Designing a minibinder against a TrmH-family tRNA methyltransferase

The target is a tRNA (guanosine-2'-O-)-methyltransferase of the TrmH family from Faecalicoccus; the sequence shown may be a single domain of it.

Target sequence: MELLFEGKISVKAILENQKRDIFQVIMEQGKRNKDFGYVYYLAKQRNIPVSYQTKEEIQTMASSSTHGGLLVKAGVQHHPGLPDHSLSGFLCHIDGIEDPYNLGSICRSLYAAGCNGLILMERDWSKVEPLILKASAGAFEHLSIYWIQKEEDLIYYLKQHAIPLVMAHRKDAISLYDYTFPENFCLALGGALRGISAQLAEHSTQNIFLEYGRDCRYALDTASTVSAFGFEIVRQRRK

Starting binder, 75 residues: DIEELLAFFKDFDNEDLVEFVRFFLRRFGGGSNSEDTREIIRALLAQLRRRKGDDSDSDSDSDDLEELLLALLRQ

Here is the predicted structure of the unmutated complex.
Amino acid sequence: MELLFEGKISVKAILENQKRDIFQVIMEQGKRNKDFGYVYYLAKQRNIPVSYQTKEEIQTMASSSTHGGLLVKAGVQHHPGLPDHSLSGFLCHIDGIEDPYNLGSICRSLYAAGCNGLILMERDWSKVEPLILKASAGAFEHLSIYWIQKEEDLIYYLKQHAIPLVMAHRKDAISLYDYTFPENFCLALGGALRGISAQLAEHSTQNIFLEYGRDCRYALDTASTVSAFGFEIVRQRRK
Amino acid sequence: DIEELLAFFKDFDNEDLVEFVRFFLRRFGGGSNSEDTREIIRALLAQLRRRKGDDSDSDSDSDDLEELLLALLRQ
Repeated sequence: MELLFEGKISVKAILENQKRDIFQVIMEQGKRNKDFGYVYYLAKQRNIPVSYQTKEEIQTMASSSTHGGLLVKAGVQHHPGLPDHSLSGFLCHIDGIEDPYNLGSICRSLYAAGCNGLILMERDWSKVEPLILKASAGAFEHLSIYWIQKEEDLIYYLKQHAIPLVMAHRKDAISLYDYTFPENFCLALGGALRGISAQLAEHSTQNIFLEYGRDCRYALDTASTVSAFGFEIVRQRRK
Repeated sequence: DIEELLAFFKDFDNEDLVEFVRFFLRRFGGGSNSEDTREIIRALLAQLRRRKGDDSDSDSDSDDLEELLLALLRQ
């Protein structure tokens, strides 16, 4: 399946990583600046064809007007499973992500917070990957993402490697601000659509909640919650 | 392959070329020099030298960048 990715941020992210097949870079004719030079350099290093098209030709294929004359044709992102070895650091599992904008925002927040791996349930995002990548500001391509078929796979993996499961859930929970994260852990959050998985909750080492500064009628969206947890983790890992 | 690189960089205006060379030196100036990277350095040098000879633009920043690119080739 061939997808079209538009704009310098998406194009750079794809070329800087080894996460999908890359078929062709497309550049606007006669347009040259630092970003074009860098993209050309990366394409050259990997023997990726570069084609030049008029502004009008690009307009017939593009879905946006903000591409800046830089595009790439590439395949779907590879879906690696959990490895046999123990992953280190800040792992995150999120279930119940309902749309590509939410996935992109979550990836952006996790990447900025230094997440070492995002673990997701297998799902076909293939047709909307250009939207996800753009919404993530490239983080969807930079972040290590591991795909599982069922939650039992994650539970088995965490037990096998003695990785604590920390759940964002209010039952028998302590405030995020009173919890000290271990060096290696998996933070699990439920999405807005599905909430907390009962199966994962049974295997939680510790539940934590985000203590709000006031009584709120409605919870934060998942991406905002991820940012709040992620940047407390950043604060704790500082030296 | 050098001719393709020269054609690509020929379309840069002088200000964009200088900006790209500064970016390139900052990002790749302390690293390994693959043959592909050396070929790009040679193309950039050729463009900087060509524009210096054809233009009344006497830019000391361009001379500094040329020397830094030459130093990378000597590594």

Every structure described here, and every statement about how well a design binds, comes from computation and not from a laboratory measurement.

The first round takes the starting design and makes the substitution I40F. Position 40 lies on the binder's third helix, where Ile40 rests against the target's Tyr41. The change swaps a branched aliphatic side chain for a larger, flat aromatic one.

Following I40F, binding to the target is predicted to be enhanced, and the substitution is carried forward. Phe40 now touches the target's Tyr40 as well as Tyr41, and the binder's Phe20 gains a contact with the target's Tyr38. A likely reason is that the larger aromatic side chain covers more of this tyrosine-rich surface.

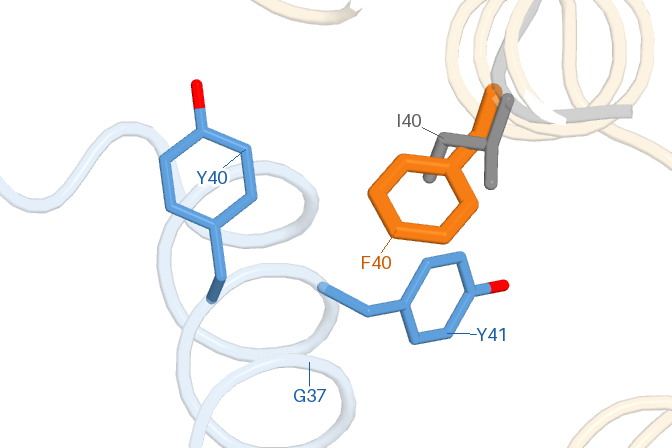
Close-up of I40F, with the old side chain in gray, the new one in orange and the target's Gly37, Tyr40 and Tyr41 in blue. Dashes in these pictures mark polar contacts in a single prediction; the discussion ignores those that don't recur across predictions.

The next round tries F23L on the second helix. In the running best, Phe23 lies against the target's Lys34 and Tyr38. Leucine is also hydrophobic, but it is smaller and has no ring.

In this binder, F23L is predicted to reduce binding, so Phe23 stays. Leu23 still reaches both Lys34 and Tyr38, but contacts elsewhere thin out: the binder's Asp11 loses its packing against Arg32, Phe28 its contact with Tyr38, and Thr37 its packing against Tyr41. The loss of aromatic bulk probably leaves a less well-filled contact, even though the same two target residues are touched.

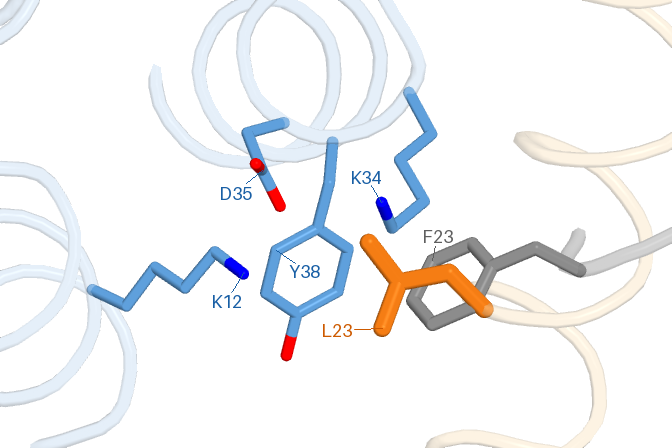
Close-up of F23L beside the target's Lys12, Lys34, Asp35 and Tyr38.

Attention moves to the first helix with F8Y. Phe8 sits in the broadest contact of the interface, against the target's Met27, Arg32, Phe36, Gly37, Tyr40 and Tyr52, and its backbone hydrogen-bonds to Arg32. Tyrosine keeps the ring and adds a polar hydroxyl group.

With F8Y, the binder may well bind the target just as before, according to the prediction, and the running best is unchanged. Tyr8 keeps the backbone hydrogen bond and its contacts with Arg32, Tyr40 and Tyr52, but no longer touches Met27, Phe36 or Gly37. Nearby, the binder's Leu5 gains Tyr41 and Lys44 and Phe9 gains Gly37, while Thr37 loses its contacts with Tyr41 and Gln45. These gains and losses may roughly cancel.

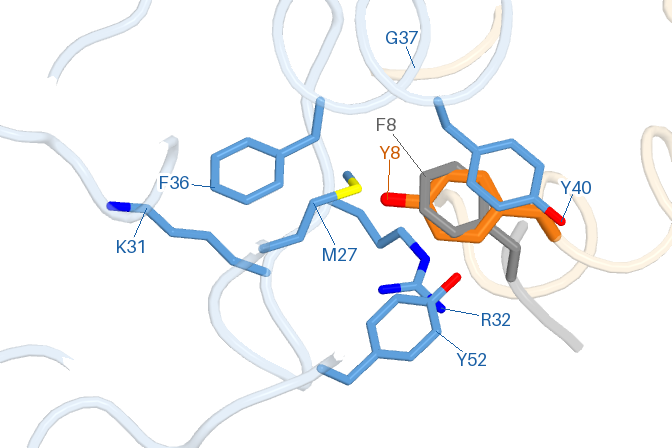
Close-up of F8Y beside the target's Met27, Lys31, Arg32, Phe36, Gly37, Tyr40 and Tyr52.

The following round makes D11E, also on the first helix. Asp11 packs against the target's Arg32 and forms a salt bridge with it. Glutamate carries the same negative charge on a longer side chain.

Relative to the running best, D11E is predicted to make the interaction with the target stronger, and Glu11 is kept. Its listed contacts are the same as before: packing and a salt bridge, both with Arg32. They do not explain the gain by themselves; the extra length may simply suit this charge pair better.

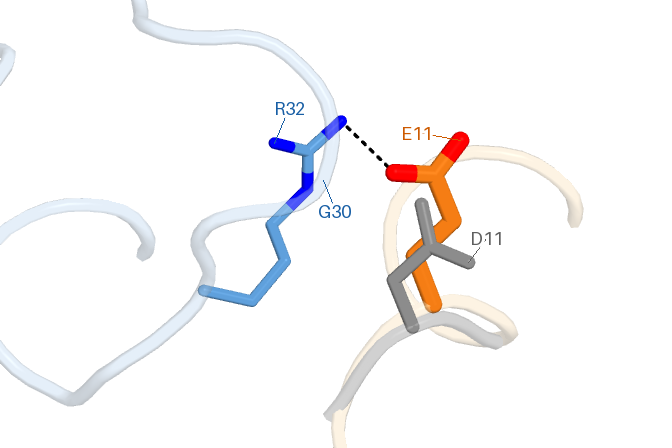
Close-up of D11E beside the target's Gly30 and Arg32.

F23L now returns, this time in the background that carries Glu11. Phe23 still lies against the target's Lys34 and Tyr38, so the question is whether leucine fares differently with the improved neighbor in place.

F23L in the binder is expected to lower affinity for the target, this time by a large margin, and Phe23 stays again. The modelled complex no longer settles on a reliable placement, so there are no trustworthy new contacts to describe. The result agrees in direction with the earlier attempt, and the smaller, ringless side chain remains the likeliest cause.

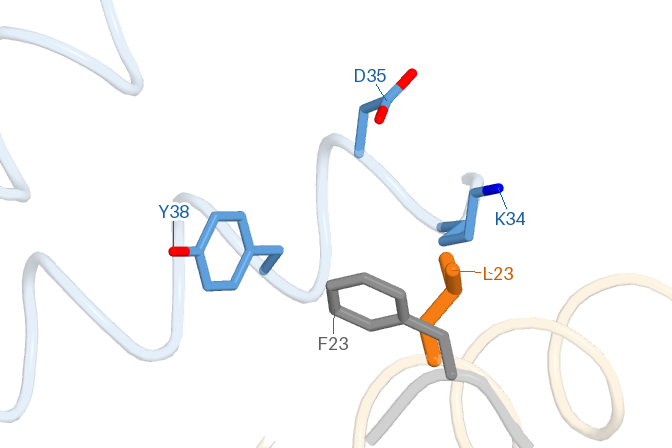
Close-up of F23L, with the variant laid onto the earlier design's pose, beside the target's Lys34, Asp35 and Tyr38.

Three substitutions come together in the next round: E4L, F8H and F20L. Glu4, on the first helix, forms a salt bridge with the target's Lys44. Phe8 fills its broad contact around Met27, Phe36 and Tyr52, and Phe20, on the second helix, touches Lys34, Gly37 and Tyr38. The set removes a charge, exchanges a phenyl ring for a more polar one, and trims an aromatic side chain to an aliphatic one.

Following E4L, F8H and F20L, binding to the target is predicted to be greatly reduced, and none of the three is kept. No dependable placement emerges, so the new contacts cannot be read. Losing a charge pair and two phenylalanines at once could plausibly do this, but the round cannot say which loss matters most.

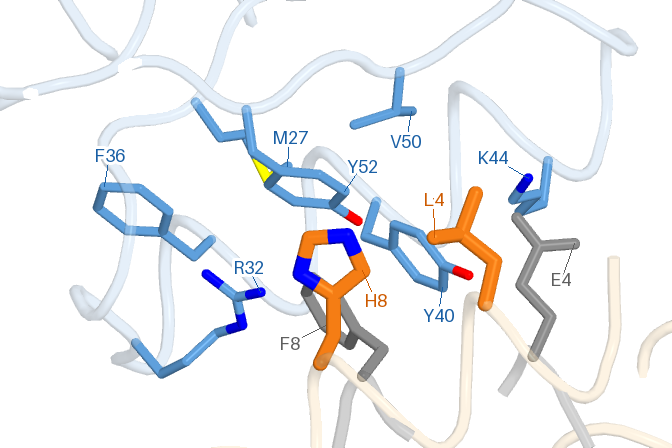
Close-up of E4L and F8H, with the variant laid onto the earlier design's pose, beside the target's Met27, Arg32, Phe36, Tyr40, Lys44, Val50 and Tyr52.

F28A is tested next, alone. Phe28 lies toward the end of the second helix and contacts the target's Tyr38 and Tyr41. Alanine leaves only a methyl group in its place.

In this binder, F28A is predicted to reduce binding severely, and Phe28 is retained. Ala28 makes no lasting contact with the target. The binder's Glu4 and Leu5 pick up some packing on Lys44 and Tyr41, but Phe8 loses Gly37, Asp16 loses Asn33 and Thr37 loses Tyr41. The simplest inference is that alanine is too small to replace the ring between the two tyrosines' contacts.

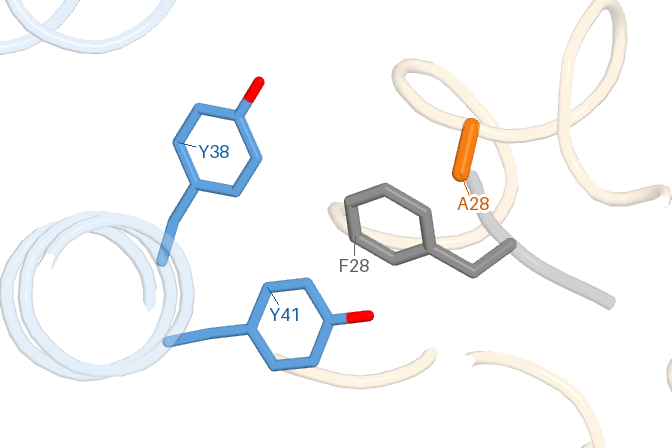
Close-up of F28A beside the target's Tyr38 and Tyr41.

Another triple follows: F8Y, F23M and F28L. It alters three phenylalanines at once: Phe8 in its broad contact, Phe23 against Lys34 and Tyr38, and Phe28 against Tyr38 and Tyr41. Tyrosine retains an aromatic ring; methionine and leucine are hydrophobic but lack one.

With F8Y, F23M and F28L, the binder may well bind the target far less avidly, by prediction, and the running best stands. The binder shifts on the target. Tyr8 hydrogen-bonds to Tyr52, and Met23 still touches Lys34 and Tyr38, but Leu28 makes no lasting contact. Glu4 switches its salt bridge from Lys44 to Arg32, while Glu11 loses its own with Arg32. Reduced aromatic packing may contribute, though the three effects cannot be separated.

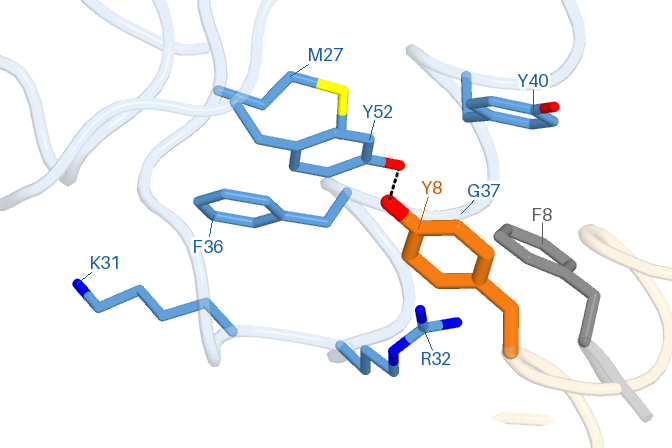
Close-up of F8Y, with the old binder laid onto the new pose, beside the target's Met27, Lys31, Arg32, Phe36, Gly37, Tyr40 and Tyr52.

The next round makes D36V, near the start of the third helix. Asp36 has only a marginal contact with the target's Gln45. Valine replaces its negative charge with a compact hydrophobic group.

Relative to the running best, D36V is predicted to make the interaction with the target stronger, and Val36 is carried forward. It touches Tyr41, Lys44 and Gln45, and Phe40 gains Lys44. Thr37 gives up its packing on Tyr41 and its hydrogen bond to Gln45, so the gain is not free. Valine probably helps by packing where the charged side chain did little.

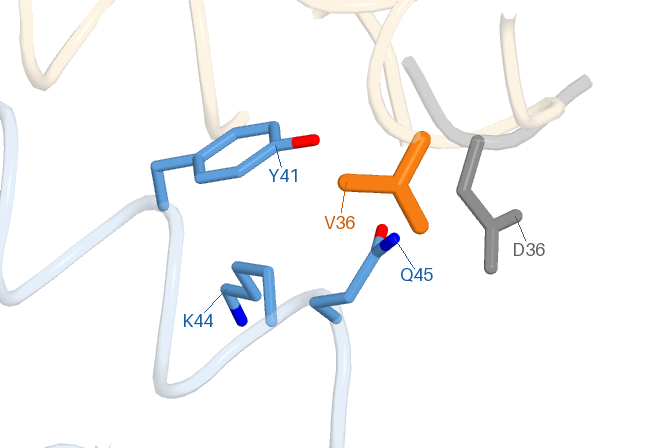
Close-up of D36V beside the target's Tyr41, Lys44 and Gln45.

Three conservative substitutions are then combined: L5I, D16N and E19D. Leu5, on the first helix, lies on the target's Tyr40. Asp16 packs against Asn33, and Glu19 packs against Lys34 and pairs with its charge; both are on the second helix.

L5I, D16N and E19D in the binder are together expected to raise affinity for the target, and all three are kept. Ile5 still contacts Tyr40. Asn16 keeps Asn33 and adds a side-chain hydrogen bond to the backbone of Arg32. Asp19 still packs on Lys34 but loses the salt bridge. Thr37 regains its hydrogen bond to Gln45, while Val36 loses Tyr41. The new bond from Asn16 is a plausible contributor, but the individual shares are unknown.

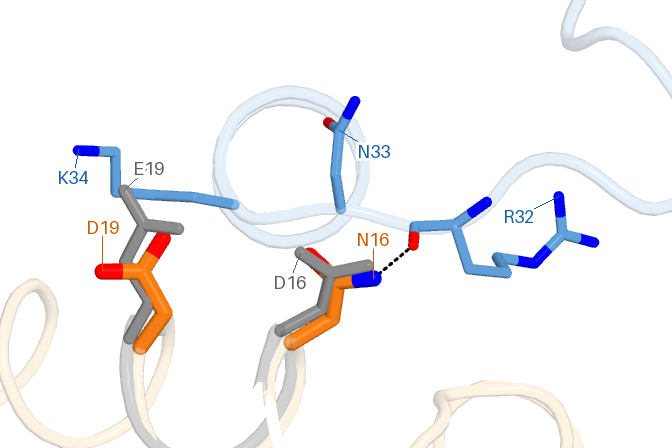
Close-up of D16N and E19D beside the target's Arg32, Asn33 and Lys34.

S34D comes next, in the loop before the third helix. Ser34 hydrogen-bonds to the target's Gln45. Aspartate can also form hydrogen bonds, but it is larger and negatively charged.

Following S34D, binding to the target is predicted to be essentially unaltered, and Ser34 remains. Asp34 keeps the hydrogen bond to Gln45, which may be why the added charge makes little difference.

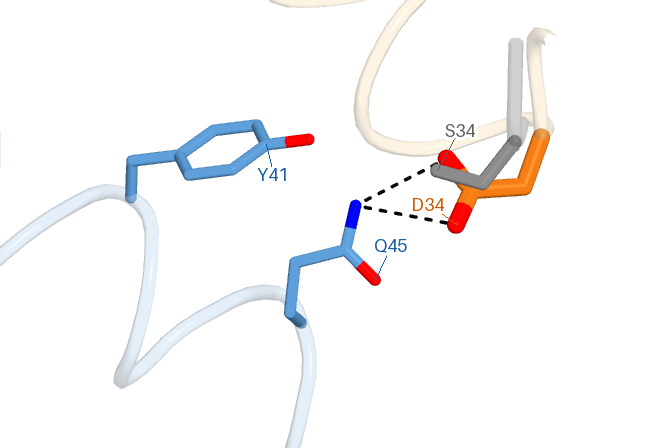
Close-up of S34D beside the target's Tyr41 and Gln45.

The next set is F8Y, F23N and F24V. Phe8 and Phe23 hold the contacts already described, and Phe24, on the second helix, touches the target's Tyr41. The changes add a hydroxyl group at one position, put a polar amide at another and leave a smaller aliphatic group at the third.

In this binder, F8Y, F23N and F24V together are predicted to reduce binding drastically, and the running best is unchanged. The model finds no dependable placement. Losing two aromatic side chains from the second helix is a reasonable suspect, but the blame cannot be divided.

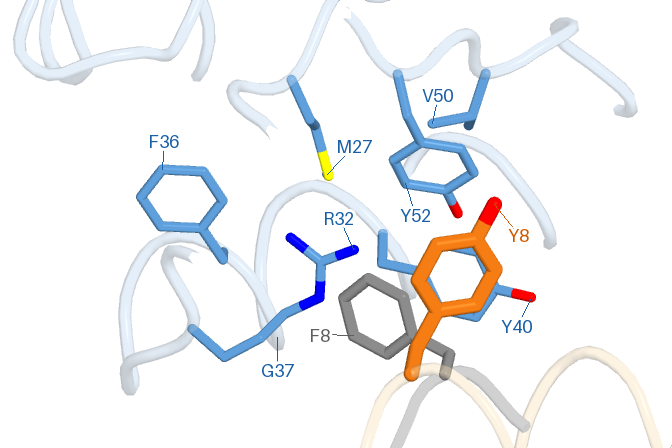
Close-up of F8Y, with the variant laid onto the earlier design's pose, beside the target's Met27, Arg32, Phe36, Gly37, Tyr40, Val50 and Tyr52.

Another round combines N16A, S34H and F40T. Asn16 bonds to the backbone of Arg32 and packs on Asn33, Ser34 hydrogen-bonds to Gln45, and Phe40 covers Tyr40, Tyr41 and Lys44.

With N16A, S34H and F40T, the binder may well bind the target less avidly, the prediction suggests, and none is kept. Ala16 has only faint contact with Arg32 and Asn33, His34 packs on Gln45 without the hydrogen bond, and Thr40 reaches only Tyr41. Val36 regains Tyr41. The lost hydrogen bonds and hydrophobic surface fit the decline, but only as a group.

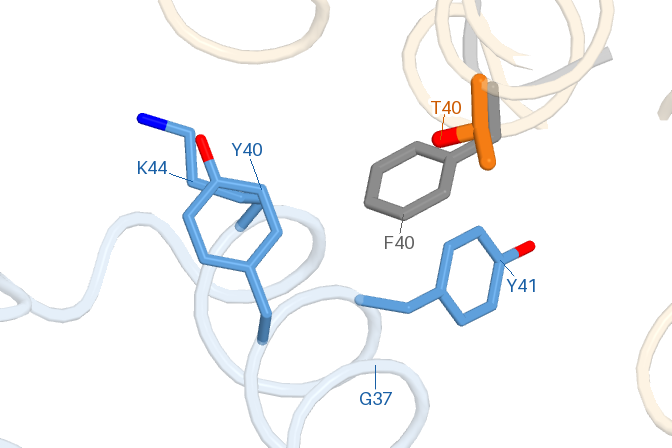
Close-up of F40T beside the target's Gly37, Tyr40, Tyr41 and Lys44.

F40V then tests position 40 alone. Phe40 still covers Tyr40, Tyr41 and Lys44; valine is smaller but remains hydrophobic.

Relative to the running best, F40V is predicted to make the interaction with the target neither stronger nor weaker, so Phe40 stays. Val40 contacts only Tyr41, while the binder's Phe9 gains Tyr40. That new contact may offset part of the loss, and it suggests that a ring at position 40 is less essential in this background.

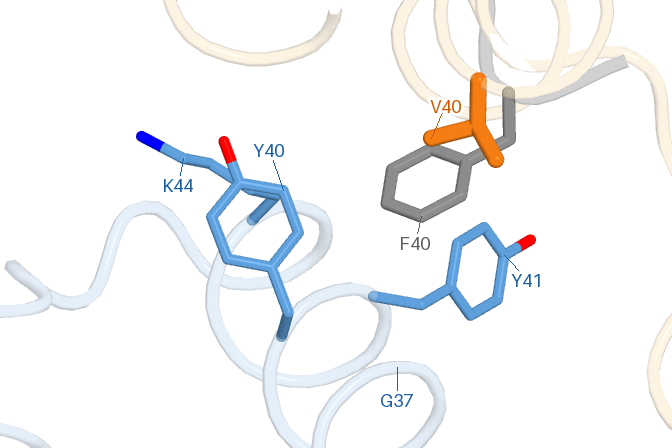
Close-up of F40V beside the target's Gly37, Tyr40, Tyr41 and Lys44.

L68E changes the fourth helix, where Leu68 makes no lasting contact with the target. It replaces a hydrophobic side chain with a charged one.

L68E in the binder is expected to leave affinity for the target intact, and Leu68 is retained. Glu68 makes no lasting contact either, which fits a position away from the interface.

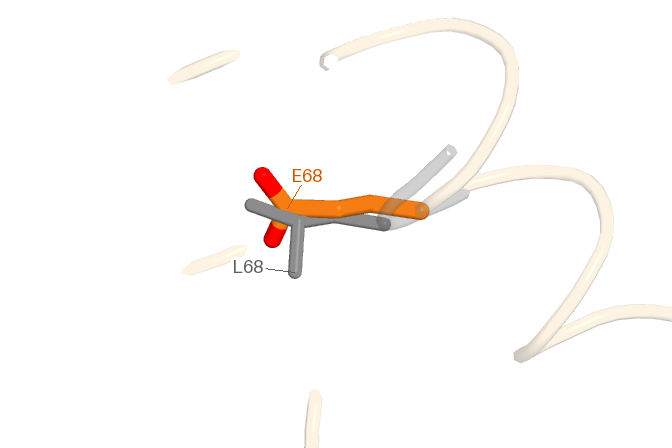
Close-up of L68E, where no target residue is close enough to be drawn.

The overall best is the design that combines I40F, D11E, D36V, L5I, D16N and E19D. It is predicted to bind far better than the starting design.

Final binder: DIEEILAFFKEFDNENLVDFVRFFLRRFGGGSNSEVTREFIRALLAQLRRRKGDDSDSDSDSDDLEELLLALLRQ

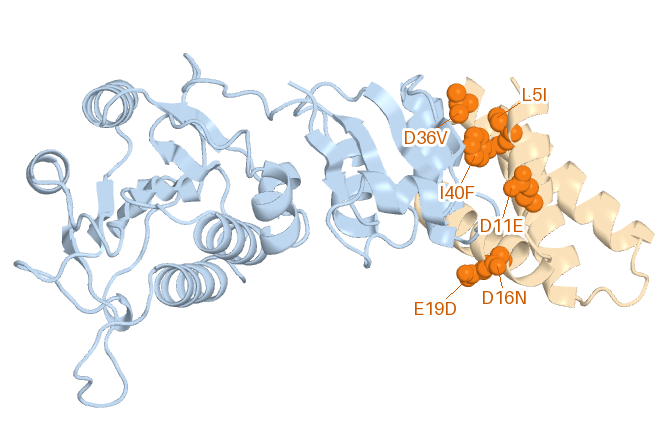
The whole final complex, with the target in pale blue, the binder in pale orange and the side chains that differ from the start shown as orange spheres.

The predictions favor a binder that lays aromatic side chains over the target's tyrosine-rich helical surface. Phe28 and Phe23 on the second helix have the clearest support: alanine at 28 and leucine at 23 each cost predicted binding on their own. Phe8 makes the widest contact, yet tyrosine alone is tolerated there; its poor showing in combinations cannot be pinned on that position. Phe20 and Phe24 also line the interface, but were changed only alongside others, so their separate importance is open.

Around the aromatic core, the target's Arg32 favors an acidic partner, with glutamate at 11 predicted to beat aspartate. Glu4 pairs with Lys44, though its value was never isolated. Asparagine at 16 offers a bond to the backbone of Arg32, with its benefit still tied to the changes made beside it. Position 36 favors compact hydrophobic valine over aspartate, and position 40 favors a hydrophobic side chain, with phenylalanine and valine nearly equal in the later background. At 34, serine and aspartate both keep the bond to Gln45 and fare alike. What the predictions advise against most clearly is shrinking the phenylalanines at 23 and 28; stripping several interface aromatics at once also fares badly, whichever loss is to blame.